# Changes to a minibinder against outer-membrane lipoprotein carrier protein

Target, outer-membrane lipoprotein carrier protein: MTSSIVLNADKNRGCPIHAAFSAAWMGIRFSRASLLIALLAAIFSSSLQAQQPTAHDLAQRVDHHYNQLHSLKAQFAETYEGLGRVRSESGTLLLLKPGRMRWDYSNPTGKLFLLDGKYAWFYSKGDPQIQRIAAKQLDDFRSPLRFLLGHTQLEKEIDHLAVSPAASGTFTLAGIPHGQEKRVQRLVLTVNADGTITAIEIQETDGAVTRFTFAGEQTNIPLPPATFKFTPPPGLPVVDAMPPV

Starting binder: SIREDLLEDLRKLLKGFKRKFGGNFPSFFLSFFFFFFLNKIFKKYGFDEDSKLYFKLRPALREVAFAYYFDEPDDEALKDLLKLFKDFFKEDKE

Predicted complex (target, then binder):
Amino acid sequence: MTSSIVLNADKNRGCPIHAAFSAAWMGIRFSRASLLIALLAAIFSSSLQAQQPTAHDLAQRVDHHYNQLHSLKAQFAETYEGLGRVRSESGTLLLLKPGRMRWDYSNPTGKLFLLDGKYAWFYSKGDPQIQRIAAKQLDDFRSPLRFLLGHTQLEKEIDHLAVSPAASGTFTLAGIPHGQEKRVQRLVLTVNADGTITAIEIQETDGAVTRFTFAGEQTNIPLPPATFKFTPPPGLPVVDAMPPV
Amino acid sequence: SIREDLLEDLRKLLKGFKRKFGGNFPSFFLSFFFFFFLNKIFKKYGFDEDSKLYFKLRPALREVAFAYYFDEPDDEALKDLLKLFKDFFKEDKE
Repeated sequence: MTSSIVLNADKNRGCPIHAAFSAAWMGIRFSRASLLIALLAAIFSSSLQAQQPTAHDLAQRVDHHYNQLHSLKAQFAETYEGLGRVRSESGTLLLLKPGRMRWDYSNPTGKLFLLDGKYAWFYSKGDPQIQRIAAKQLDDFRSPLRFLLGHTQLEKEIDHLAVSPAASGTFTLAGIPHGQEKRVQRLVLTVNADGTITAIEIQETDGAVTRFTFAGEQTNIPLPPATFKFTPPPGLPVVDAMPPV
Repeated sequence: SIREDLLEDLRKLLKGFKRKFGGNFPSFFLSFFFFFFLNKIFKKYGFDEDSKLYFKLRPALREVAFAYYFDEPDDEALKDLLKLFKDFFKEDKE
């Protein structure tokens, strides 16, 4: 017995409320007052879609993103351009809080920058020596790469912070790192709406530009602490990259 | 003289930079360390980041240092640096 088919056909007796709603919506579209209201609504909706976060809001999202994570994996690329010279490097970035960072270079191959929590280690295959720097001394350079480690407040670290829209729904946060006005003309962060930094650009007062890009970010993945231990090759001297104080 | 001692310290920095950091030191740190040592040398002779000497010489010193570091010596950059250095000390003789 096909009672369900009969119920659908007979029970769909035409709800007058359905027809009335449809007619009312069509009537609104044809009057001069309705066209004006629709035009104003479209303008209002376009204005709302064009709204961007404030520099404060976006800086807080960046702070939140990096302050809450425990580990990070990403692909990096770095370009340096200054005085007619261009250098490009790339590889994999690994980060493990507190204070541990590993840059495994694929271009050039055999190059490593490793922050083990106490020292920064710089090694490249074929070099006659290994350089190290106490992590404290490296922090004194106020490198914007420290934002990836968290424990910062961008609005306190960067003067005159301003936001602008950028490509593909991203934004720039730009300003001058506090206390570095003689060396850095401009620091520019490219940031997703969620606070992820996808690029860092440092414009020096002498015209040199360093740019980092980050892609394929994976947050809070397990990373064994042994990943951040540096074992010097035997027989290779270790030198301090900065003089003792 | 102060000029001769400063020039000698700068020469030592420029020539020794590659030996200290090797041939493949990360580029973004290389710039920071070069300017750290450069500032230290100028400060020894009473010049800081606000001084006209430091400001005029800084880009030229960087160019010569990086040319040595990458084994791409640039005689024109060196000539330009030496001219700037000489001209400043002529103007700053008081």

Every structure here, and every gain, loss or neutral result, was estimated by computation rather than measured.

## The loop before helix 2 and its flanking helices

The first variant, Phe25Ala, removed a binder loop ring that lay against target Phe122 and Gln131. The call on predicted binding: no real difference. Ala25 gave up that packing but made a backbone hydrogen bond to target Lys111, and binder Phe32 reached target Phe141, which may have compensated. The starting design remained the current lead.

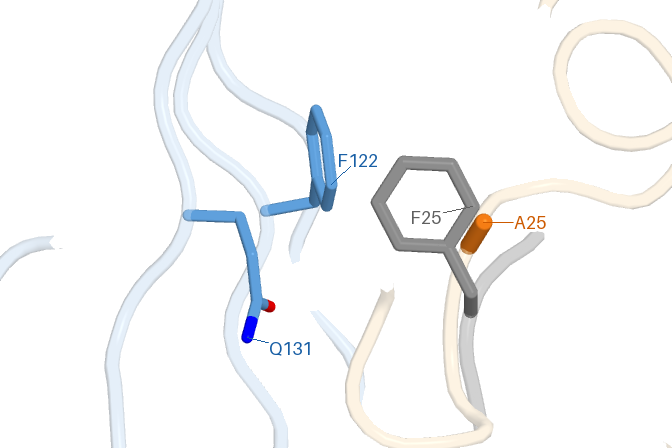
Phe25Ala beside target Phe122 and Gln131, with the old side chain gray, the new one orange and target residues blue. Throughout, dashed lines are the polar contacts of just the one model drawn; the text follows the consensus of the predictions, so the two can differ.

Pro26Glu + Ser27Arg replaced a loop proline resting on target Lys111 and Phe122, and a helix 2 serine that grazed target residues including Glu78, Tyr80 and Arg87. The pair amounted to a large downgrade to predicted binding and was dropped. No reliable pose emerged. Losing the rigid proline or adding charges near the target's aromatic rings could have been responsible.

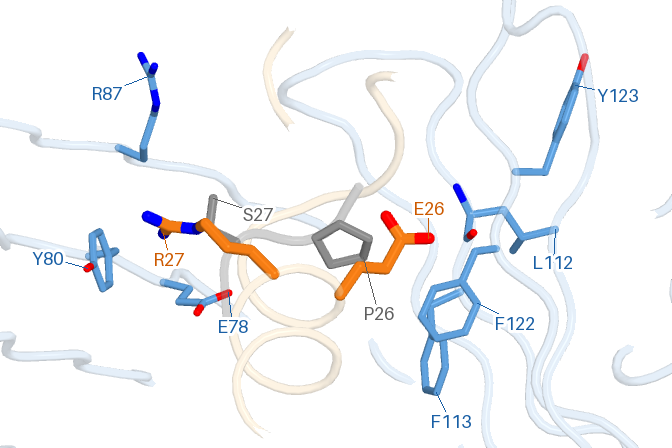
Pro26Glu + Ser27Arg near target Glu78, Tyr80, Arg87, Phe113 and Phe122.

Lys20Arg + Phe32Val changed a helix 1 lysine whose backbone hydrogen-bonded to target Gln131, and a helix 2 ring against target Arg183. With both, the binder likely ranked alongside the current lead, which was kept. Arg20 preserved the backbone bond and reached target Pro243, while Val32 met target Phe141. Retaining charge at one site and hydrophobicity at the other probably limited the effect.

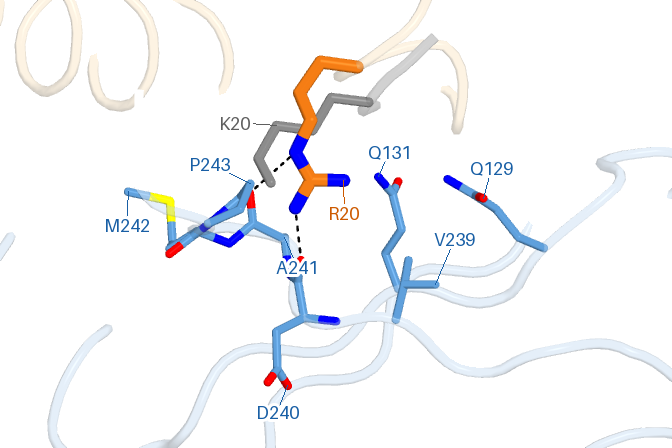
Lys20Arg near target Gln129, Gln131 and Pro243.

Gly16Lys added a side chain at a helix 1 position with no persistent target contact. Bottom line: improved predicted binding, and this variant became the current lead. Lys16 had no lasting partner either, but binder Phe28 and Phe32 gained packing on target Phe113 and Phe141, respectively. Lysine favors helices more than glycine does, so a steadier helix 1 may have helped indirectly.

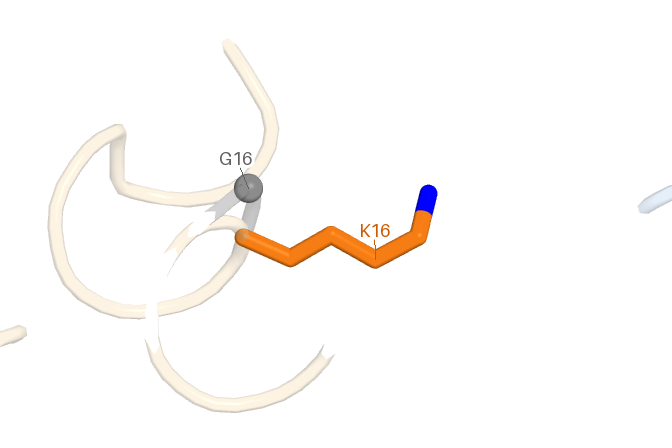
Gly16Lys, with no target residue close enough to draw.

## Around target Lys182, Arg183 and Arg85

Lys52Glu reversed a charge on helix 3, at a site that did not consistently touch the target. The computed call: no appreciable difference, so the current lead stayed. Glu52 also found no regular partner, which probably explained the indifference to charge.

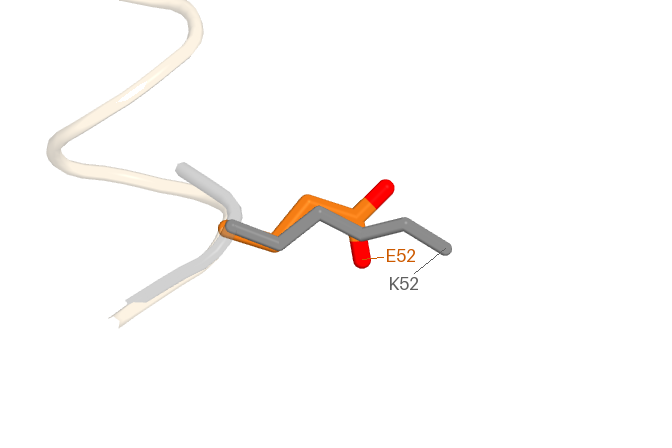
Lys52Glu, with no target residue within drawing distance.

Asp50Glu + Ala67Leu lengthened a loop acid salt-bridged to target Lys182 and enlarged a helix 3 alanine that brushed target Arg85. The pair read as a downgrade to modelled binding and was set aside. Glu50 kept its bridge and Leu67 settled against Arg85, but binder Glu72 lost its salt bridge and backbone bond to that arginine. Leucine may have disturbed this polar patch, though neither change was isolated.

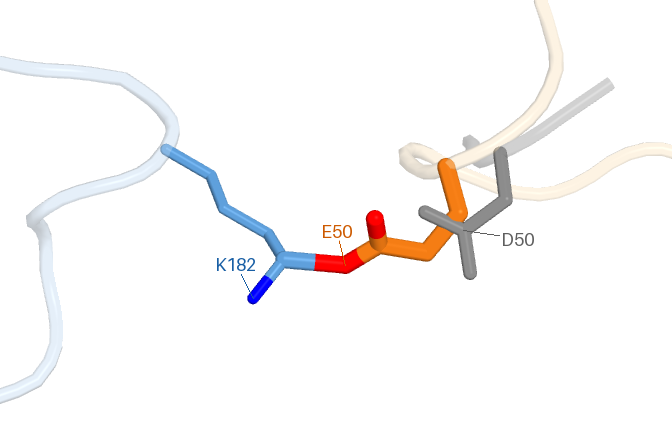
Asp50Glu beside target Lys182.

Phe35Glu put an acid in place of a helix 2 ring that leaned on target Arg183. With it, the binder was expected to rank level with the current lead, and the change was not kept. Glu35 still lay against Arg183, suggesting that this contact did not need an aromatic ring.

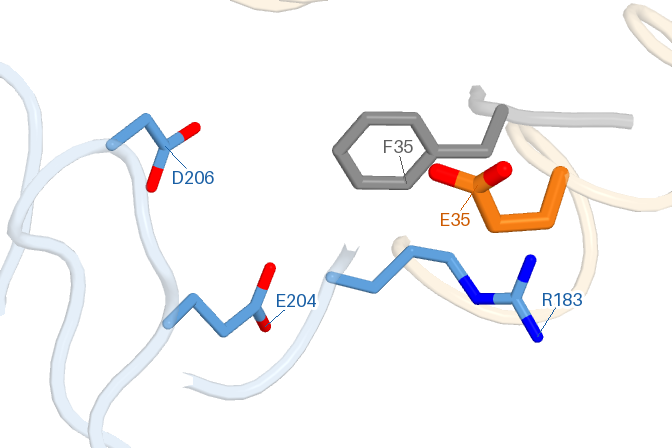
Phe35Glu near target Arg183, Glu204 and Asp206.

Ala67Val + Asp74Ser altered binder residues around target Arg85: the alanine that skimmed it and a loop aspartate salt-bridged to it. Bottom line: much poorer predicted binding, and the pair was discarded. The complex could not be modelled with confidence. Removing the acid, or placing a beta-branched valine in helix 3, might each have contributed.

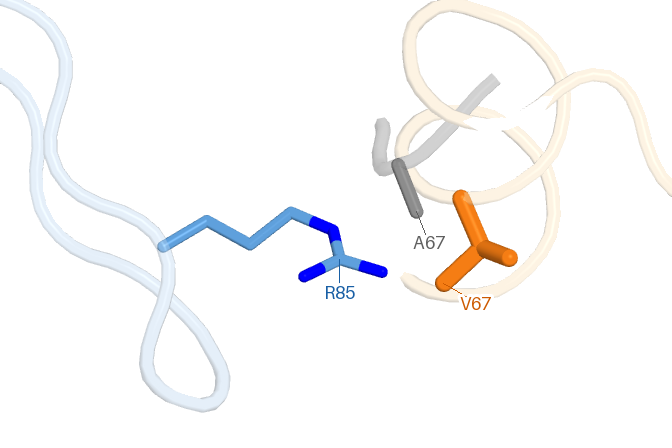
Ala67Val beside target Arg85.

## The target's hydrophobic patch and its polar surroundings

In Phe29Tyr + Glu72Gln, the original helix 2 ring sat among target Phe113, Phe122, Leu138 and Phe141, and the loop glutamate paired with target Arg85 and Arg87. The call: about the same predicted binding, leaving the current lead in place. Tyr29 contacted target Phe113, Leu138 and Ser143, while Gln72 only grazed Arg85. Binder Phe33 and Phe36 took up contact with Phe141, possibly offsetting the losses.

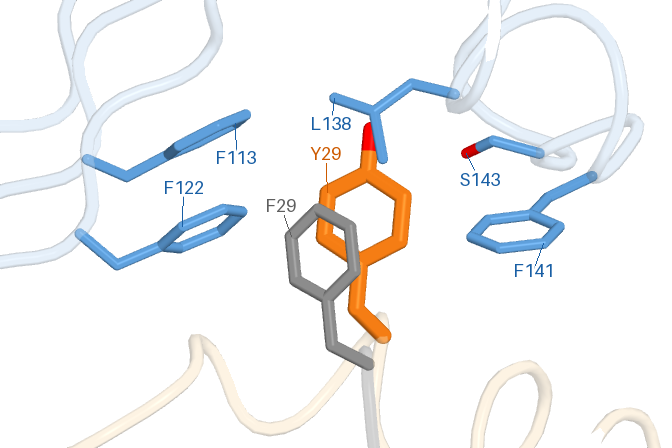
Phe29Tyr among target Phe113, Phe122, Leu138, Phe141 and Ser143.

Phe35His + Ala67Asp replaced the ring on target Arg183 and the alanine at the edge of target Arg85. The pair was best thought of as neutral for predicted binding and was not adopted. His35 stayed on Arg183 and hydrogen-bonded to target Glu204, and Asp67 formed salt bridges with target Arg85 and Arg87. The cost of stripping water from these polar groups may have cancelled the gain.

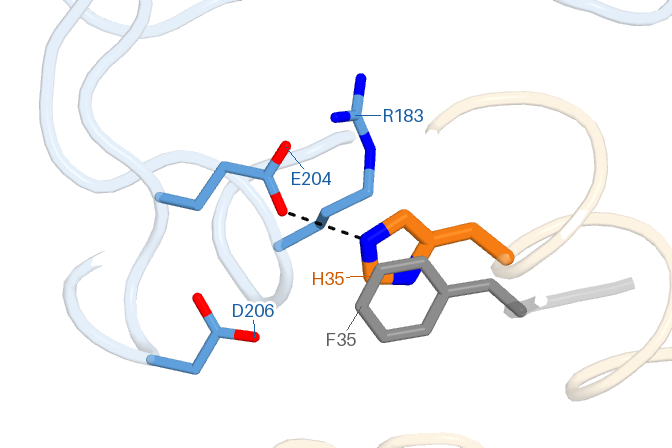
Phe35His near target Arg183, Glu204 and Asp206.

Lys40Leu + Ala67Met placed hydrophobic side chains where a helix 2 lysine lightly touched target Pro243 and the alanine just reached target Arg85. With these, the binder likely ranked beside the current lead, which stood. Leu40 held no stable contact and Met67 hardly met Arg85, so the added nonpolar surface apparently found little to bury against.

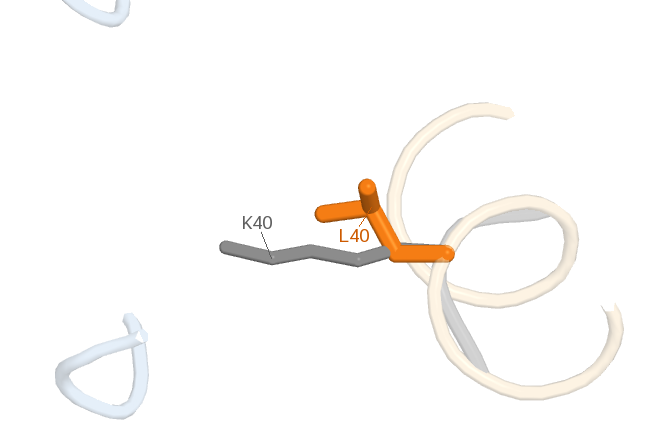
Lys40Leu, with the old binder laid onto the new pose and no target residue close enough to draw.

Pro26Tyr + Phe36Leu changed the loop proline, now nestled against target Tyr105, Phe113 and Phe122, and a helix 2 ring on target Met242 and Pro243. Bottom line: poorer computed binding, so neither went forward. Tyr26 merely brushed target Glu89 and Lys111, and Leu36 retained only Met242. Losing the proline's fit among aromatic rings was a plausible cause, though the smaller residue 36 could have shared the blame.

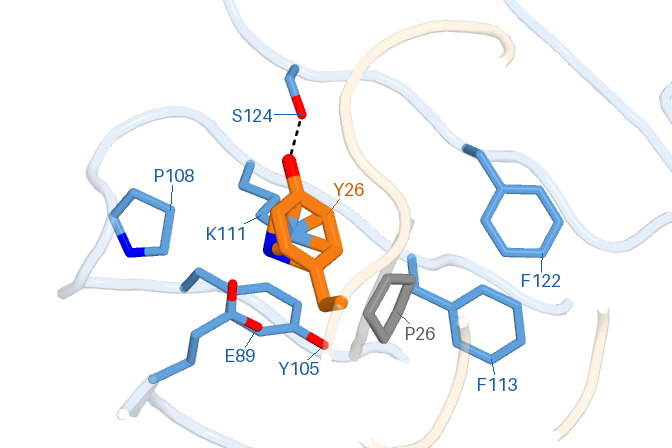
Pro26Tyr near target Glu89, Tyr105, Lys111, Phe113 and Phe122.

Phe28Glu + Asp50Glu replaced a helix 2 ring seated on target Phe113, Leu145 and Phe212, and extended the acid paired with target Lys182. The predicted call: no clear difference, and the current lead was retained. Glu28 hydrogen-bonded to target Ser143 and touched Ile202, while Glu50 kept the salt bridge. New hydrogen bonds from binder Phe25 and Ser27 to target Arg87 may have made up for the lost packing.

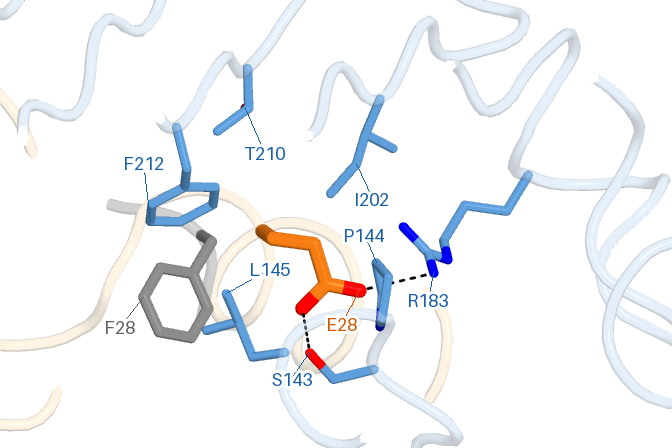
Phe28Glu near target Ser143, Leu145, Ile202 and Phe212.

## The target strands around Phe122 and Tyr80

Phe25Pro changed the loop residue whose ring met target Phe122 and Gln131 and whose backbone bonded to target Lys111. It came out as a neutral change for modelled binding and was left behind. Pro25 kept the Lys111 bond and the Phe122 contact. Together with the alanine result, this suggested that the ring was dispensable.

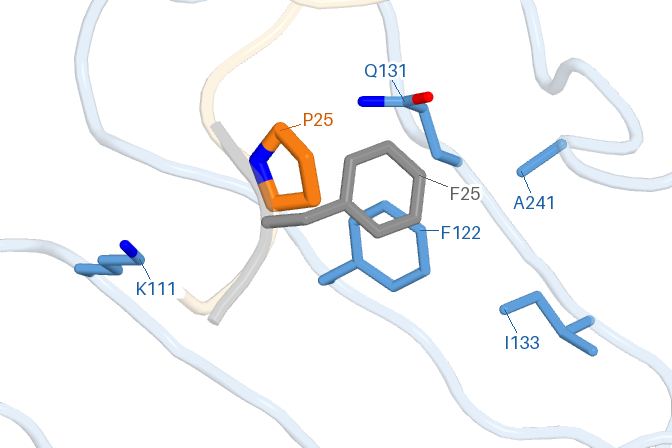
Phe25Pro near target Lys111, Phe122 and Gln131.

Asn24Gln + Phe66Leu lengthened a loop amide next to target Ser124 and replaced a helix 3 ring against target Tyr80. With both, the binder was predicted to rank alongside the current lead, which carried on unchanged. Gln24 hydrogen-bonded to target Gln131 and the Gln129 backbone, and Leu66 touched target Tyr80 and Leu83. The contacts did not explain why these additions brought no benefit.

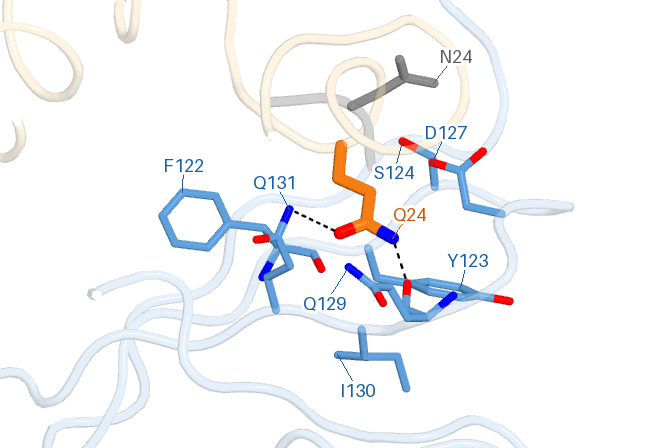
Asn24Gln near target Phe122, Ser124, Gln129 and Gln131.

## The target's C-terminal tail and the acids Glu204 and Asp206

Phe32Leu + Phe37Ile exchanged helix 2 rings for aliphatic side chains. Binder Phe32 had rested on target Phe141 and Met242, and Phe37 on target Pro243. Bottom line: improved predicted binding, making this variant the current lead. Leu32 lay against target Phe141 and Arg183, and Ile37 against Met242. Binder Lys20 also gained hydrogen bonds to target Gln129 and the Asp240 backbone. Smaller hydrophobic residues may have let the target's tail settle closer, though neither change could be credited alone.

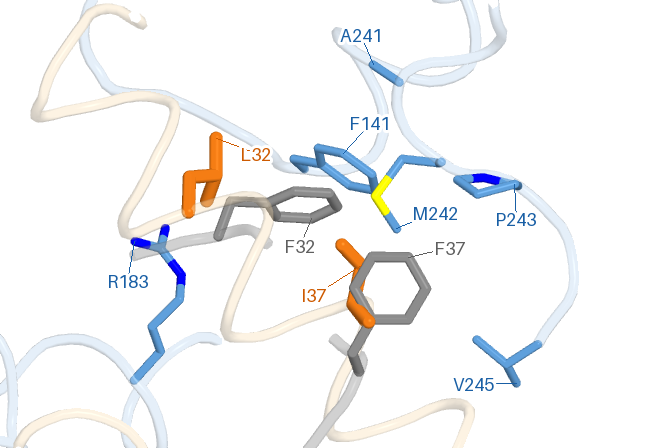
Phe32Leu + Phe37Ile near target Phe141, Arg183, Met242 and Pro243.

In Lys40Arg + Arg62Gln, the original lysine bonded to the backbone of target Met242 and touched Val245. The helix 3 arginine hydrogen-bonded to target Tyr80 and salt-bridged Asp206. The call: essentially unchanged predicted binding, so the pair was not taken up. Arg40 added a bond to the backbone of target Pro243, while Gln62 held Asp206 through a hydrogen bond. A gain at the tail may have balanced the lost charge pair.

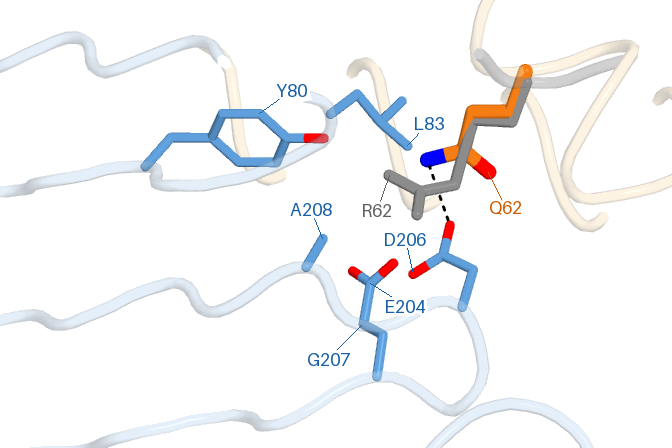
Arg62Gln near target Tyr80, Leu83, Glu204 and Asp206.

Phe55Lys + Arg62Lys replaced a helix 3 ring with no sustained target contact, along with the arginine linked to target Tyr80 and Asp206. The pair counted as an upgrade to predicted binding and became the current lead. Lys62 bridged to target Glu204 as well as Asp206 and rested on Leu83, while Lys55 remained without a steady partner. A better fit to the acids, or a more water-friendly residue 55, could have explained the gain.

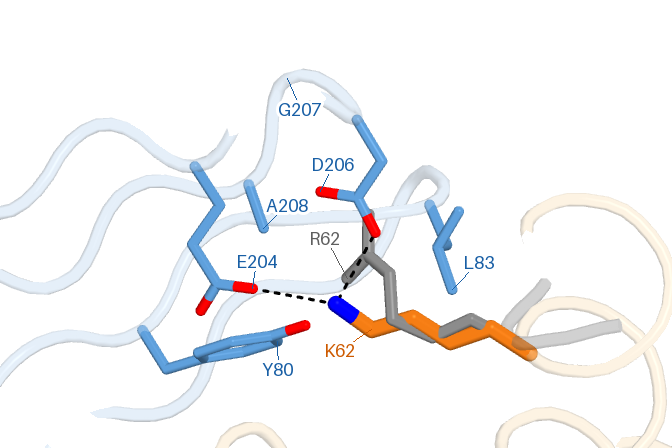
Arg62Lys near target Tyr80, Leu83, Glu204 and Asp206.

## The whole interface

The best design carried Gly16Lys + Phe32Leu + Phe37Ile + Phe55Lys + Arg62Lys. It ranked far above the start in predicted binding, with a confidently modelled interface.

Best binder: SIREDLLEDLRKLLKKFKRKFGGNFPSFFLSLFFFFILNKIFKKYGFDEDSKLYKKLRPALKEVAFAYYFDEPDDEALKDLLKLFKDFFKEDKE

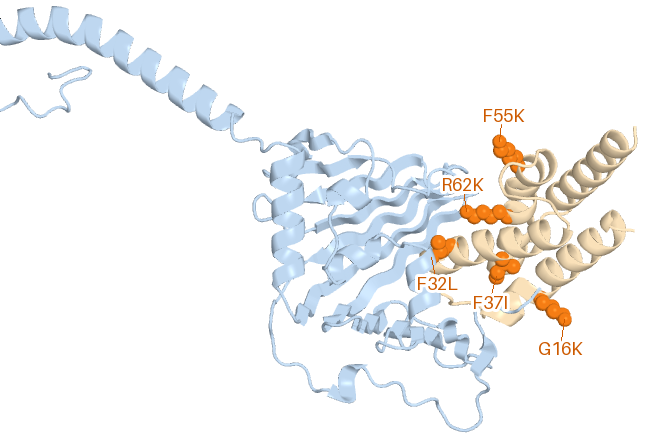
The whole complex, with the target pale blue, the binder pale orange and side chains that differ from the start as orange spheres.

The predictions favored a hydrophobic center on helix 2 and the preceding loop. Binder Pro26, Phe28, Phe29 and Phe33 covered a surface including target Phe113, Phe122, Leu138 and Leu145, while binder Leu32, Phe36 and Ile37 spanned target Phe141 and Met242. Rings were not needed everywhere: aliphatic residues at 32 and 37 were preferred as a pair, positions 25 and 35 were permissive, and even Glu28 was tolerated in a paired change.

Around that center, the favored design matched charges, with binder Lys62 facing target Glu204 and Asp206, binder Asp50 facing target Lys182, and binder Glu72 facing target Arg85. Binder Lys20 and Lys40 held the backbone of the target's tail. Extra polar contacts often brought no predicted gain, whereas lysine in place of glycine at 16 helped from outside the interface.

The predictions argued against replacing binder Pro26, and against Ala67Leu + Asp50Glu or Ala67Val + Asp74Ser, although position 67 accepted aspartate and methionine in other pairs. Each of these warnings came from paired changes, so none could be pinned on one residue.